# A nanobody against an actinomycete AAA domain-containing protein

The target is an AAA domain-containing protein from Actinomycetes, possibly a single domain of it: MITIVSGIPGAGKTTVSRLLADGWPRSVHLEGDRIGAEFIVRGLLQPGDEPVEESEAQLVLRRRNTALLADSFGSAGFEVVVDDVILWPGGLRLYLDLLPSRPIRFVVLAPQLDVVAQRDAGRSKHVFEQWRHLNDQLLRWTDQPGLRLDTSGLNAETTVRIIRQRWDEALIAS

The starting binder is a 114-residue nanobody: QVQLQESGGGLVQAGGSLRLSCAASGSIYSFLYYGWYRQAPGKQREFVAISAGGFTKEAGSVKGRFTISRDNAKNTVYLQMNSLEPEDTAVYYCNVNDYEDSYWGQGTQVTVSA

Computed backbone of the complex, before any changes:
Amino acid sequence: MITIVSGIPGAGKTTVSRLLADGWPRSVHLEGDRIGAEFIVRGLLQPGDEPVEESEAQLVLRRRNTALLADSFGSAGFEVVVDDVILWPGGLRLYLDLLPSRPIRFVVLAPQLDVVAQRDAGRSKHVFEQWRHLNDQLLRWTDQPGLRLDTSGLNAETTVRIIRQRWDEALIAS
Amino acid sequence: QVQLQESGGGLVQAGGSLRLSCAASGSIYSFLYYGWYRQAPGKQREFVAISAGGFTKEAGSVKGRFTISRDNAKNTVYLQMNSLEPEDTAVYYCNVNDYEDSYWGQGTQVTVSA
């Protein structure tokens, strides 16, 4: 079984995903950002970097590799939690097309932007403007499938409890 | 803004071939990935083939028979369909995705007769 946890950078995806995975006796947490950043020794590009063709190819490659790992662990009987920044329909579709394992659950952590800024104090103005853009992108996705949670007043343990209580709402593919 | 126009559908006998085209207005250079999907009457739209960042994948039911490709100079995506079977009968849709939106064509009918 695969659970995908999304939200803008700083939304608490990594912490919530790890706690969620800790609820099963055989479980895996895959950090989507880490798959690219931890393995590429030279030539790493972020989404939006020039040249654009290469930065797009690396984003796709990171998601493909994440899907391959998720499927491999899932096929071995592990419960898999993936965290990644998926804020628009095309991003989710790519995962659905790449990931054959079922069922798939999708959860978006959507705290208010000021809460995100506070959790990551000391970030530059450029980072904050990037987060604002990403937050606006998420807000425009009004027909997002699965579960979306405003976590502004919640700690990670409470967030996981609510995800479990609303587990059936997170189901997007069977 | 991206606009998509599919063409190349039609009626073909089993074992035959068709090549679908999807012409995109605007730049495909910034697109994250693209693909083909199909929908038979009374069924949900299903994945056929995608191409993203030099990677391609075809659905198992069409692997070895269908090939996705692209002509950057013409901003056109293709689906080459060989060894067609009656079960391939559907409306075929082109899909293109960027960082903010997903774009779909209007579809082209493919009918494979026994």

The site centres on two helical stretches of the target, Glu53 to Leu68 and Gly90 to Leu98, with Pro47, Trp88, Pro100 and Gln137 nearby. The nanobody meets it with its three CDR loops and part of its framework. Numbering is sequential along each chain, not an antibody scheme. All structures and outcomes here are model predictions, not experimental measurements.

## The flanks at target Glu56 and Asp97

The first candidate carries L32H+K57R, and with this pair the binder is predicted to fall far short of the starting design. In that design, CDR1 Leu32 rests on target Glu56, Leu59 and Val60, while CDR2 Lys57 hydrogen-bonds to the backbone of target Asp97. The variant has no reliable placement, so neither edit can be singled out. The starting design stays.

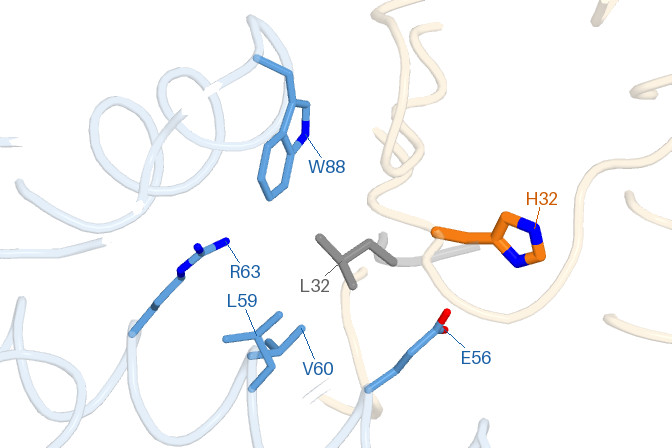
L32H near target Glu56, Leu59 and Val60, with the old side chain gray, the new one orange and target residues blue. Only one of the repeated predictions is pictured each time, with dashes for its possible hydrogen bonds; the text follows the consensus of the predictions, so the two can differ.

Once L32H+K57R+Y99R+E100P is considered, binding is expected to increase over the starting design. Binder His32 hydrogen-bonds to the backbone of target Glu53 and lies against Glu56, Ala57 and Val60. Binder Arg57 leans on target Leu98 and Pro100.

In CDR3, Tyr99 lay against target Pro47, Glu56 and Leu59; Arg99 instead forms a salt bridge with Glu56 and rests on Leu59 and Trp88. Binder Pro100 touches target Gln137, giving up Glu100's salt bridge to target Arg140. The CDR3 pair is all that separates this candidate from the previous one, plausibly helping through charge pairing and a stiffer loop. All four edits carry forward.

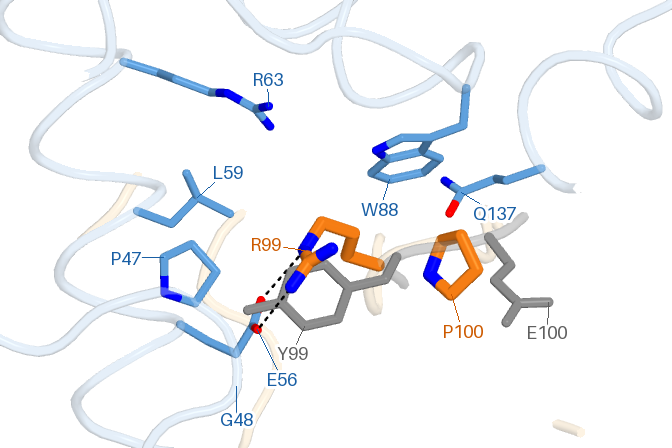
Y99R+E100P among target Glu56, Leu59, Trp88 and Gln137.

## CDR2 and target Arg64

The predicted effect of F55L+D101R is much weaker binding than the best design so far. CDR2 Phe55 lies across target Arg64, Leu68 and Leu98, while CDR3 Asp101 only grazes target Trp88. The variant cannot be placed with confidence. Leucine may cover less of that greasy patch than the ring does, but the charge reversal could also be responsible. Both edits are dropped.

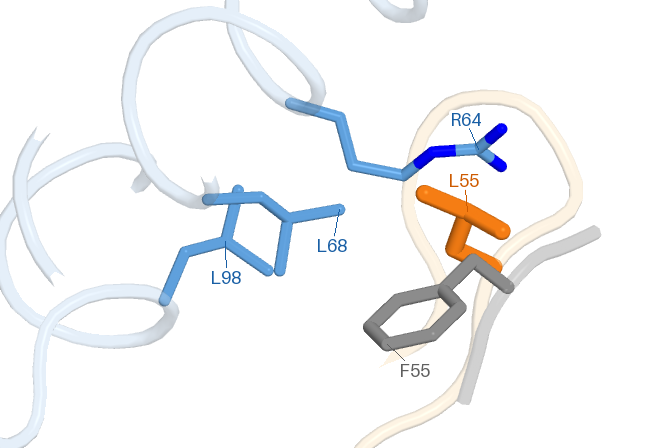
F55L laid onto the earlier design's pose, beside target Arg64, Leu68 and Leu98.

For A52E, the comparison with the best design so far gives a far worse prediction. CDR2 Ala52 sits just within reach of target Val60, Arg64 and Leu94, and with glutamate no dependable pose emerges. Despite the nearby arginine, a long charged side chain probably suits this largely nonpolar space poorly. Alanine stays.

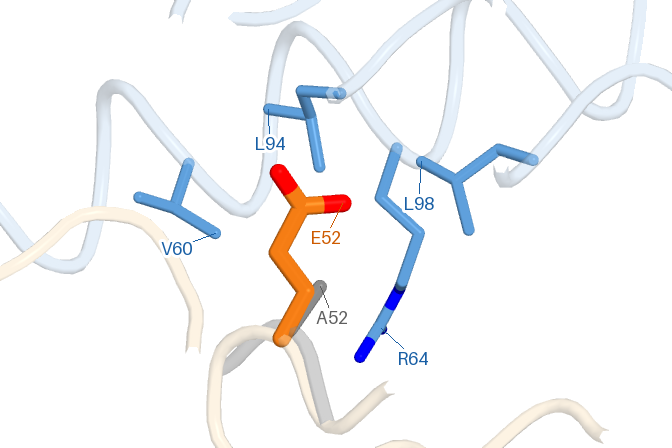
A52E laid onto the earlier design's pose, near target Val60, Arg64, Leu94 and Leu98.

## Across the two helices

With S30D+Y33K included, the binder is expected to underperform the best design so far by a wide margin. CDR1 Ser30 brushes target Glu53. Binder Tyr33 rests on target Leu94 and hydrogen-bonds to Asp97 and the backbone of Arg93 and Leu94. The variant's pose is unresolved. Aspartate might repel Glu53, and lysine might bring charge against Leu94. Neither is kept.

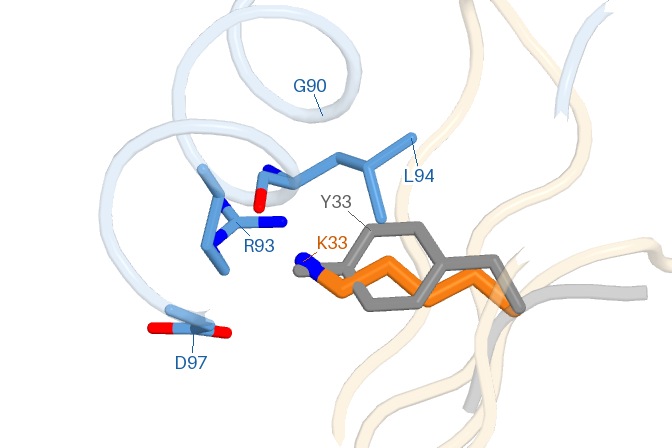
Y33K laid onto the earlier design's pose, near target Arg93, Leu94 and Asp97.

In the Y29S+H32L+R99M+P100Y candidate, predicted binding drops sharply relative to the best design so far, and no convincing complex forms. The edits remove binder Tyr29's ring from target Glu53, His32's hydrogen bond to that residue's backbone, and binder Pro100 from target Gln137. Methionine also cannot reproduce Arg99's salt bridge to target Glu56. Losing polar partners for this acidic patch is a plausible cause, and the set is discarded.

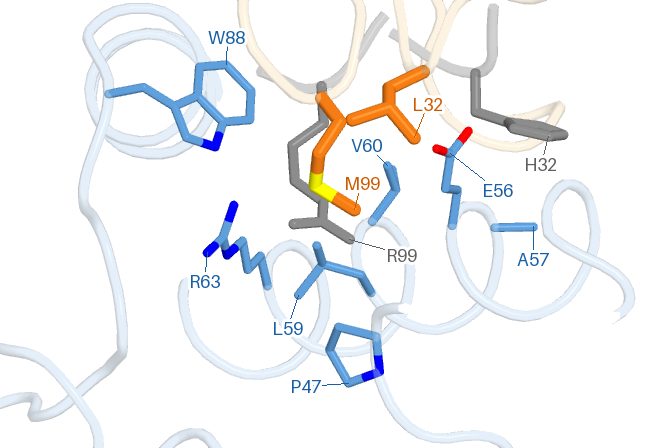
R99M+H32L near target Glu56, Leu59, Val60 and Trp88.

Y33R+F55Q+N97Q+D101T has the computed effect of greatly reducing binding against the best design so far. It replaces the binder rings resting on target Leu94 and Leu98 with polar side chains. It also lengthens CDR3 Asn97, which touches target Trp88 and hydrogen-bonds to Arg93, and alters the peripheral binder Asp101. Lost nonpolar contact may matter, but no trustworthy pose shows it. Nothing carries forward.

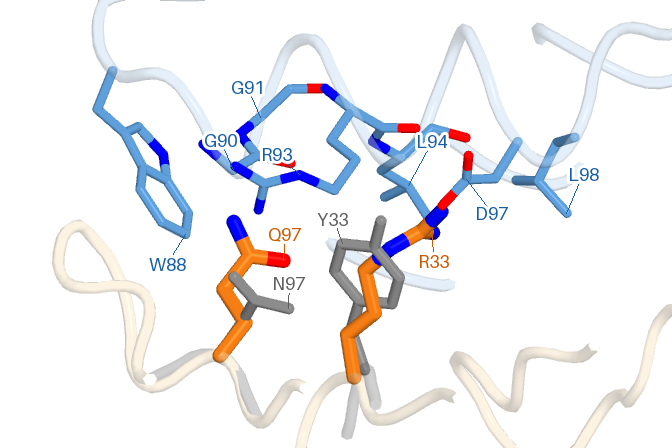
Y33R+N97Q laid onto the earlier design's pose, near target Trp88, Arg93, Leu94 and Asp97.

Set against the best design so far, S30Y+H32I+Y33R+A52V is predicted to be much worse. Binder Ser30 and Ala52, both in light contact, grow larger. Isoleucine cannot make His32's hydrogen bond to target Glu53, and arginine again puts charge near target Leu94. With placement uncertain, these effects cannot be separated, and the edits are set aside.

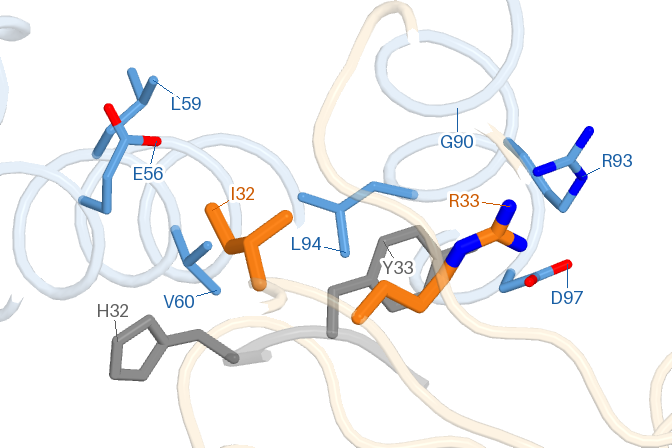
H32I+Y33R laid onto the earlier design's pose, near target Glu56, Val60, Leu94 and Asp97.

When G53M+D101Q is included, the binder is predicted to trail the best design so far badly. CDR2 Gly53 skims target Val60 and Arg64, and binder Asp101 skims target Trp88. The variant finds no secure pose. Glycine may permit a close approach or backbone turn that methionine prevents, although the second edit clouds that inference. Both are dropped.

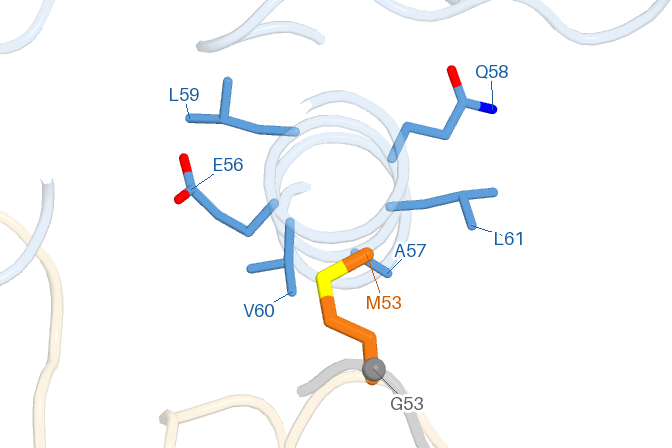
G53M laid onto the earlier design's pose, beside target Ala57, Val60 and Leu61.

With Y33V, binding is expected to rise above the best design so far. Binder Tyr33's hydrogen bonds to the target's Arg93–Asp97 stretch disappear, and Val33 nestles against target Val60 and Leu94, spanning the two helices. Binder Ala52 gains packing and a backbone hydrogen bond with target Arg64, while binder Asn97 shifts its hydrogen bond from target Arg93 to the Gly90 backbone.

A compact nonpolar side chain seems to fit here better than a large ring, which would also be consistent with the poor lysine and arginine candidates. Val33 carries forward.

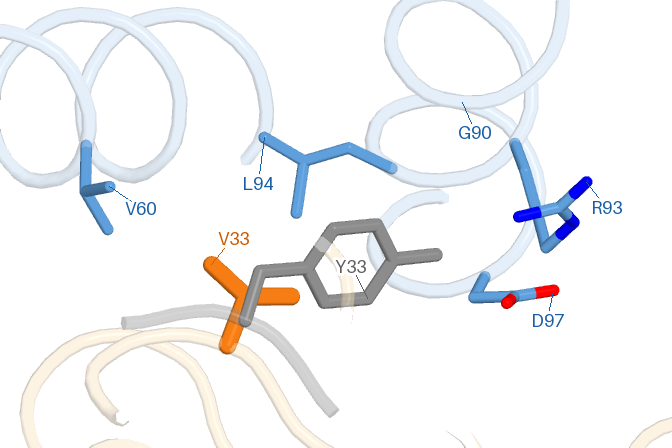
Y33V with target Val60, Arg93, Leu94 and Asp97.

The modelled effect of Y29N+N97L is stronger binding than the best design so far. CDR1 Tyr29 had come to rest on target Val52, whereas Asn29 only brushes target Glu53. Binder Leu97 keeps Asn97's packing on target Gly90 but loses the hydrogen bond. Elsewhere, binder Ser30 settles on target Glu56 and binder Asn95 hydrogen-bonds to target Arg93, while binder Ala52 leaves target Arg64. Leucine may suit the flat surface a glycine offers, but neither edit is isolated. Both are kept.

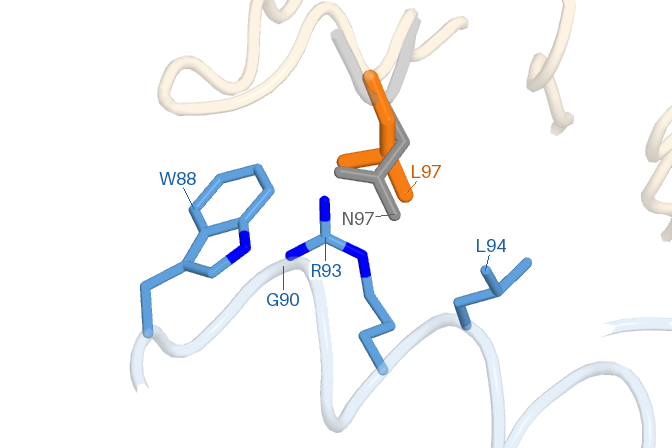
N97L beside target Trp88, Gly90, Arg93 and Leu94.

## The centre of the site and the loops around it

For I50Y, the prediction is far worse than for the best design so far. CDR2 Ile50 presses on target Asp97, which framework Tyr37 and Phe47 also contact. The tyrosine variant yields no credible pose, perhaps because its ring crowds an already occupied spot. Isoleucine stays.

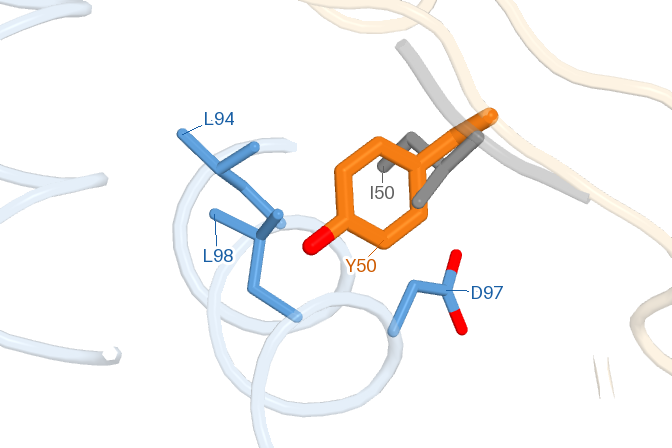
I50Y laid onto the earlier design's pose, near target Leu94, Asp97 and Leu98.

Carrying H32L+V33Y+R99Q+P100S, the binder is expected to lag far behind the best design so far. Binder His32 now hydrogen-bonds to both the side chain and backbone of target Glu53, which leucine cannot do. Tyrosine replaces the compact Val33, glutamine removes Arg99's charge pairing with target Glu56, and serine may loosen CDR3 at the lightly touching Pro100. Any of these could explain the uncertain placement, and none is kept.

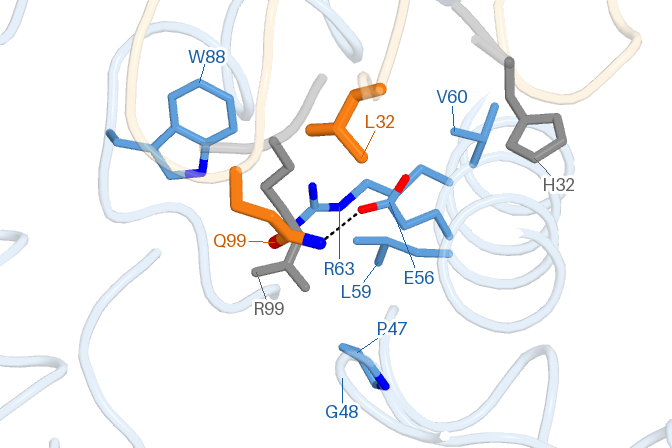
R99Q+H32L near target Glu56, Leu59, Val60 and Trp88.

Once G53W is introduced, predicted binding falls steeply from the best design so far. Binder Gly53 makes a backbone hydrogen bond to target Arg64; Trp53 lies against target Glu53 instead. Binder Phe31 and Phe55 pick up contacts, but His32 loses its hydrogen bonds to target Glu53 and Ser30 leaves target Glu56. The bulky ring appears to shift the whole fit, in keeping with the earlier methionine result. Glycine stays.

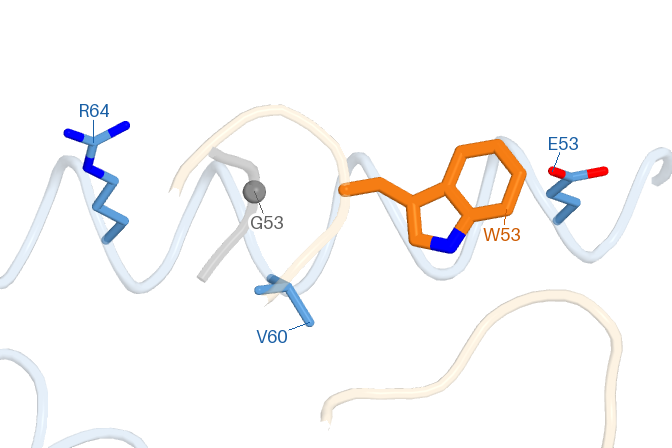
G53W with target Glu53, Val60 and Arg64.

The computed effect of L97F is a large loss relative to the best design so far. Binder Leu97 sits on target Gly90, whereas the phenylalanine lies on target Arg93 and Leu94. Binder Tyr37, Ile50 and Ala52 even gain contacts, so contacts alone do not explain the result. The ring may be too large for leucine's place, and it is dropped.

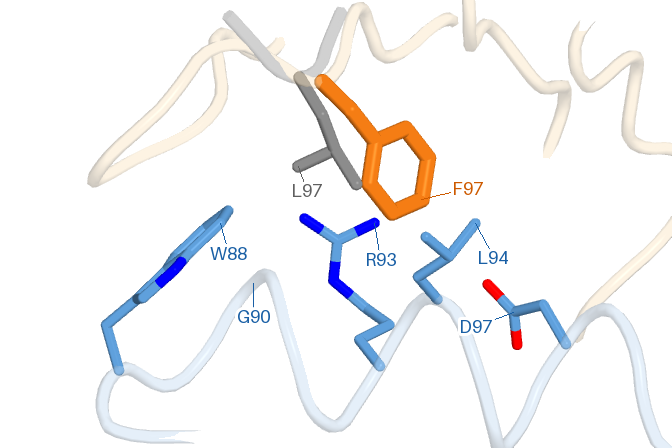
L97F near target Gly90, Arg93 and Leu94.

A52V, compared with the best design so far, comes out about equal in predicted binding. Binder Ala52 touches target Leu98; valine adds packing on target Arg64 and Leu94 and a backbone hydrogen bond to Arg64. These bring no clear gain. Taken with the glutamate result, this suggests the position tolerates modest nonpolar growth but not a long acidic side chain. Alanine is retained.

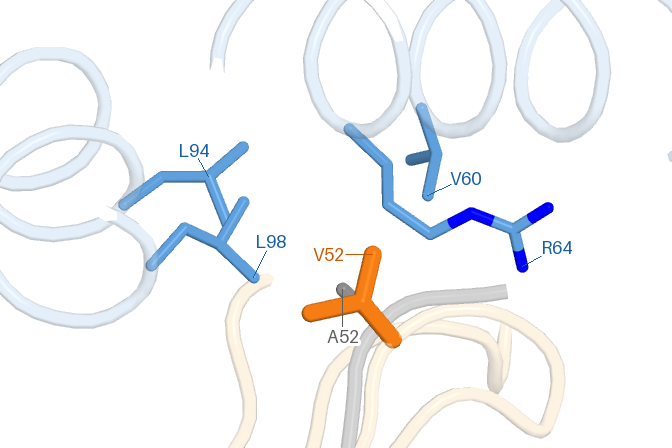
A52V among target Val60, Arg64, Leu94 and Leu98.

With F55M+L97F+R99V+D101L in place, the binder is predicted to perform far below the best design so far, without a settled pose. Binder Phe55's ring leaves target Arg64, Leu68 and Leu98, Arg99's salt bridge to target Glu56 is removed, and the marginal binder Asp101 turns nonpolar. L97F is already unfavourable alone, so the other edits are hard to judge. All are discarded.

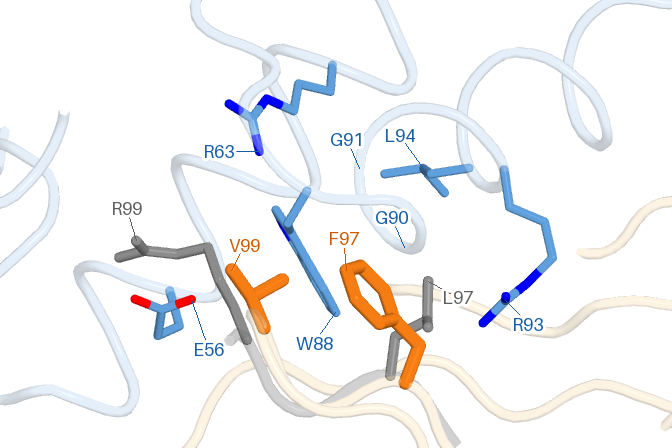
R99V+L97F laid onto the earlier design's pose, near target Glu56, Trp88, Gly90 and Arg93.

In the I50K+P100R candidate, binding is expected to decrease greatly from the best design so far. Binder Ile50 rests on target Asp97, and binder Pro100 grazes target Trp88 and Gln137. Lysine might seem a natural partner for the aspartate, yet no reliable pose appears. It may fit that crowded spot poorly, or losing proline may unsettle CDR3. Neither edit is kept.

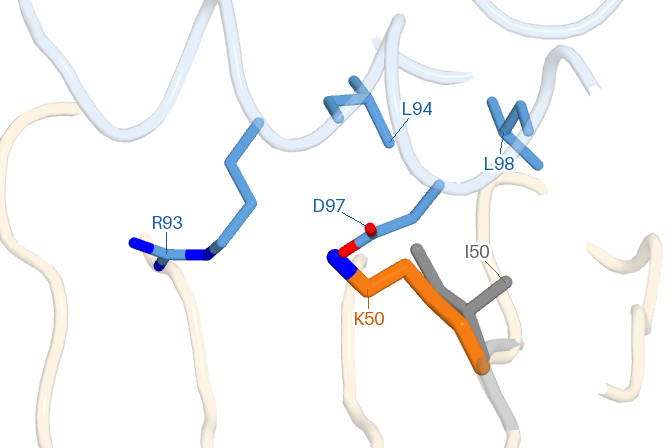
I50K laid onto the earlier design's pose, near target Arg93, Leu94, Asp97 and Leu98.

## What this target wants

The overall best design carries Y29N+L32H+Y33V+K57R+N97L+Y99R+E100P. It has a confidently modelled interface and is predicted to bind far better than the starting design.

Its sequence is: QVQLQESGGGLVQAGGSLRLSCAASGSINSFHVYGWYRQAPGKQREFVAISAGGFTREAGSVKGRFTISRDNAKNTVYLQMNSLEPEDTAVYYCNVLDRPDSYWGQGTQVTVSA

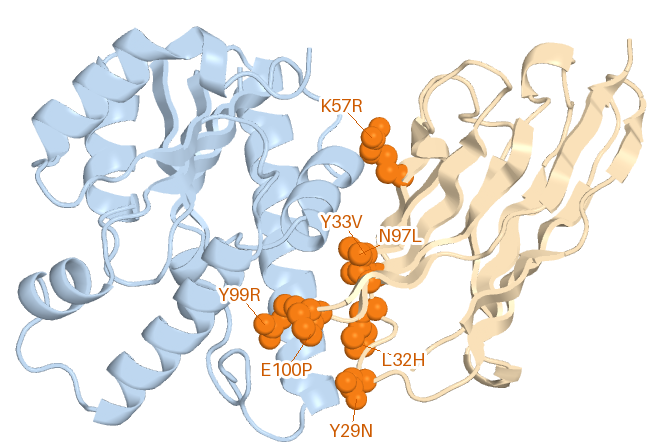
The final complex, with the target pale blue, the binder pale orange and side chains that differ from the start as orange spheres.

At the target's acidic Glu53 and Glu56, the predictions favor polar partners: binder His32 for hydrogen bonds and Arg99 for a salt bridge, with Pro100 next to it in CDR3. These arrive as a group, and His32 with Arg57 fares poorly without the CDR3 pair.

In the middle, they favor compact nonpolar side chains on the binder: Val33 against target Val60 and Leu94, Leu97 over target Gly90, and alanine or valine at 52. Binder Gly53 lets CDR2 approach target Arg64, and the best design keeps Phe55 over target Arg64, Leu68 and Leu98. Binder Tyr37, Phe47, Ile50 and Arg57 surround target Asp97, while binder Asn95 and Ser102 hydrogen-bond to target Arg93.

The clearest things to avoid are large rings at binder positions 50, 53 and 97, and glutamate at 52. Charge at 33 and removal of His32, Phe55 or Arg99 also look unfavourable, though only in combined edits. Throughout, the predictions favor side chains that fit the available space over those that merely add contacts.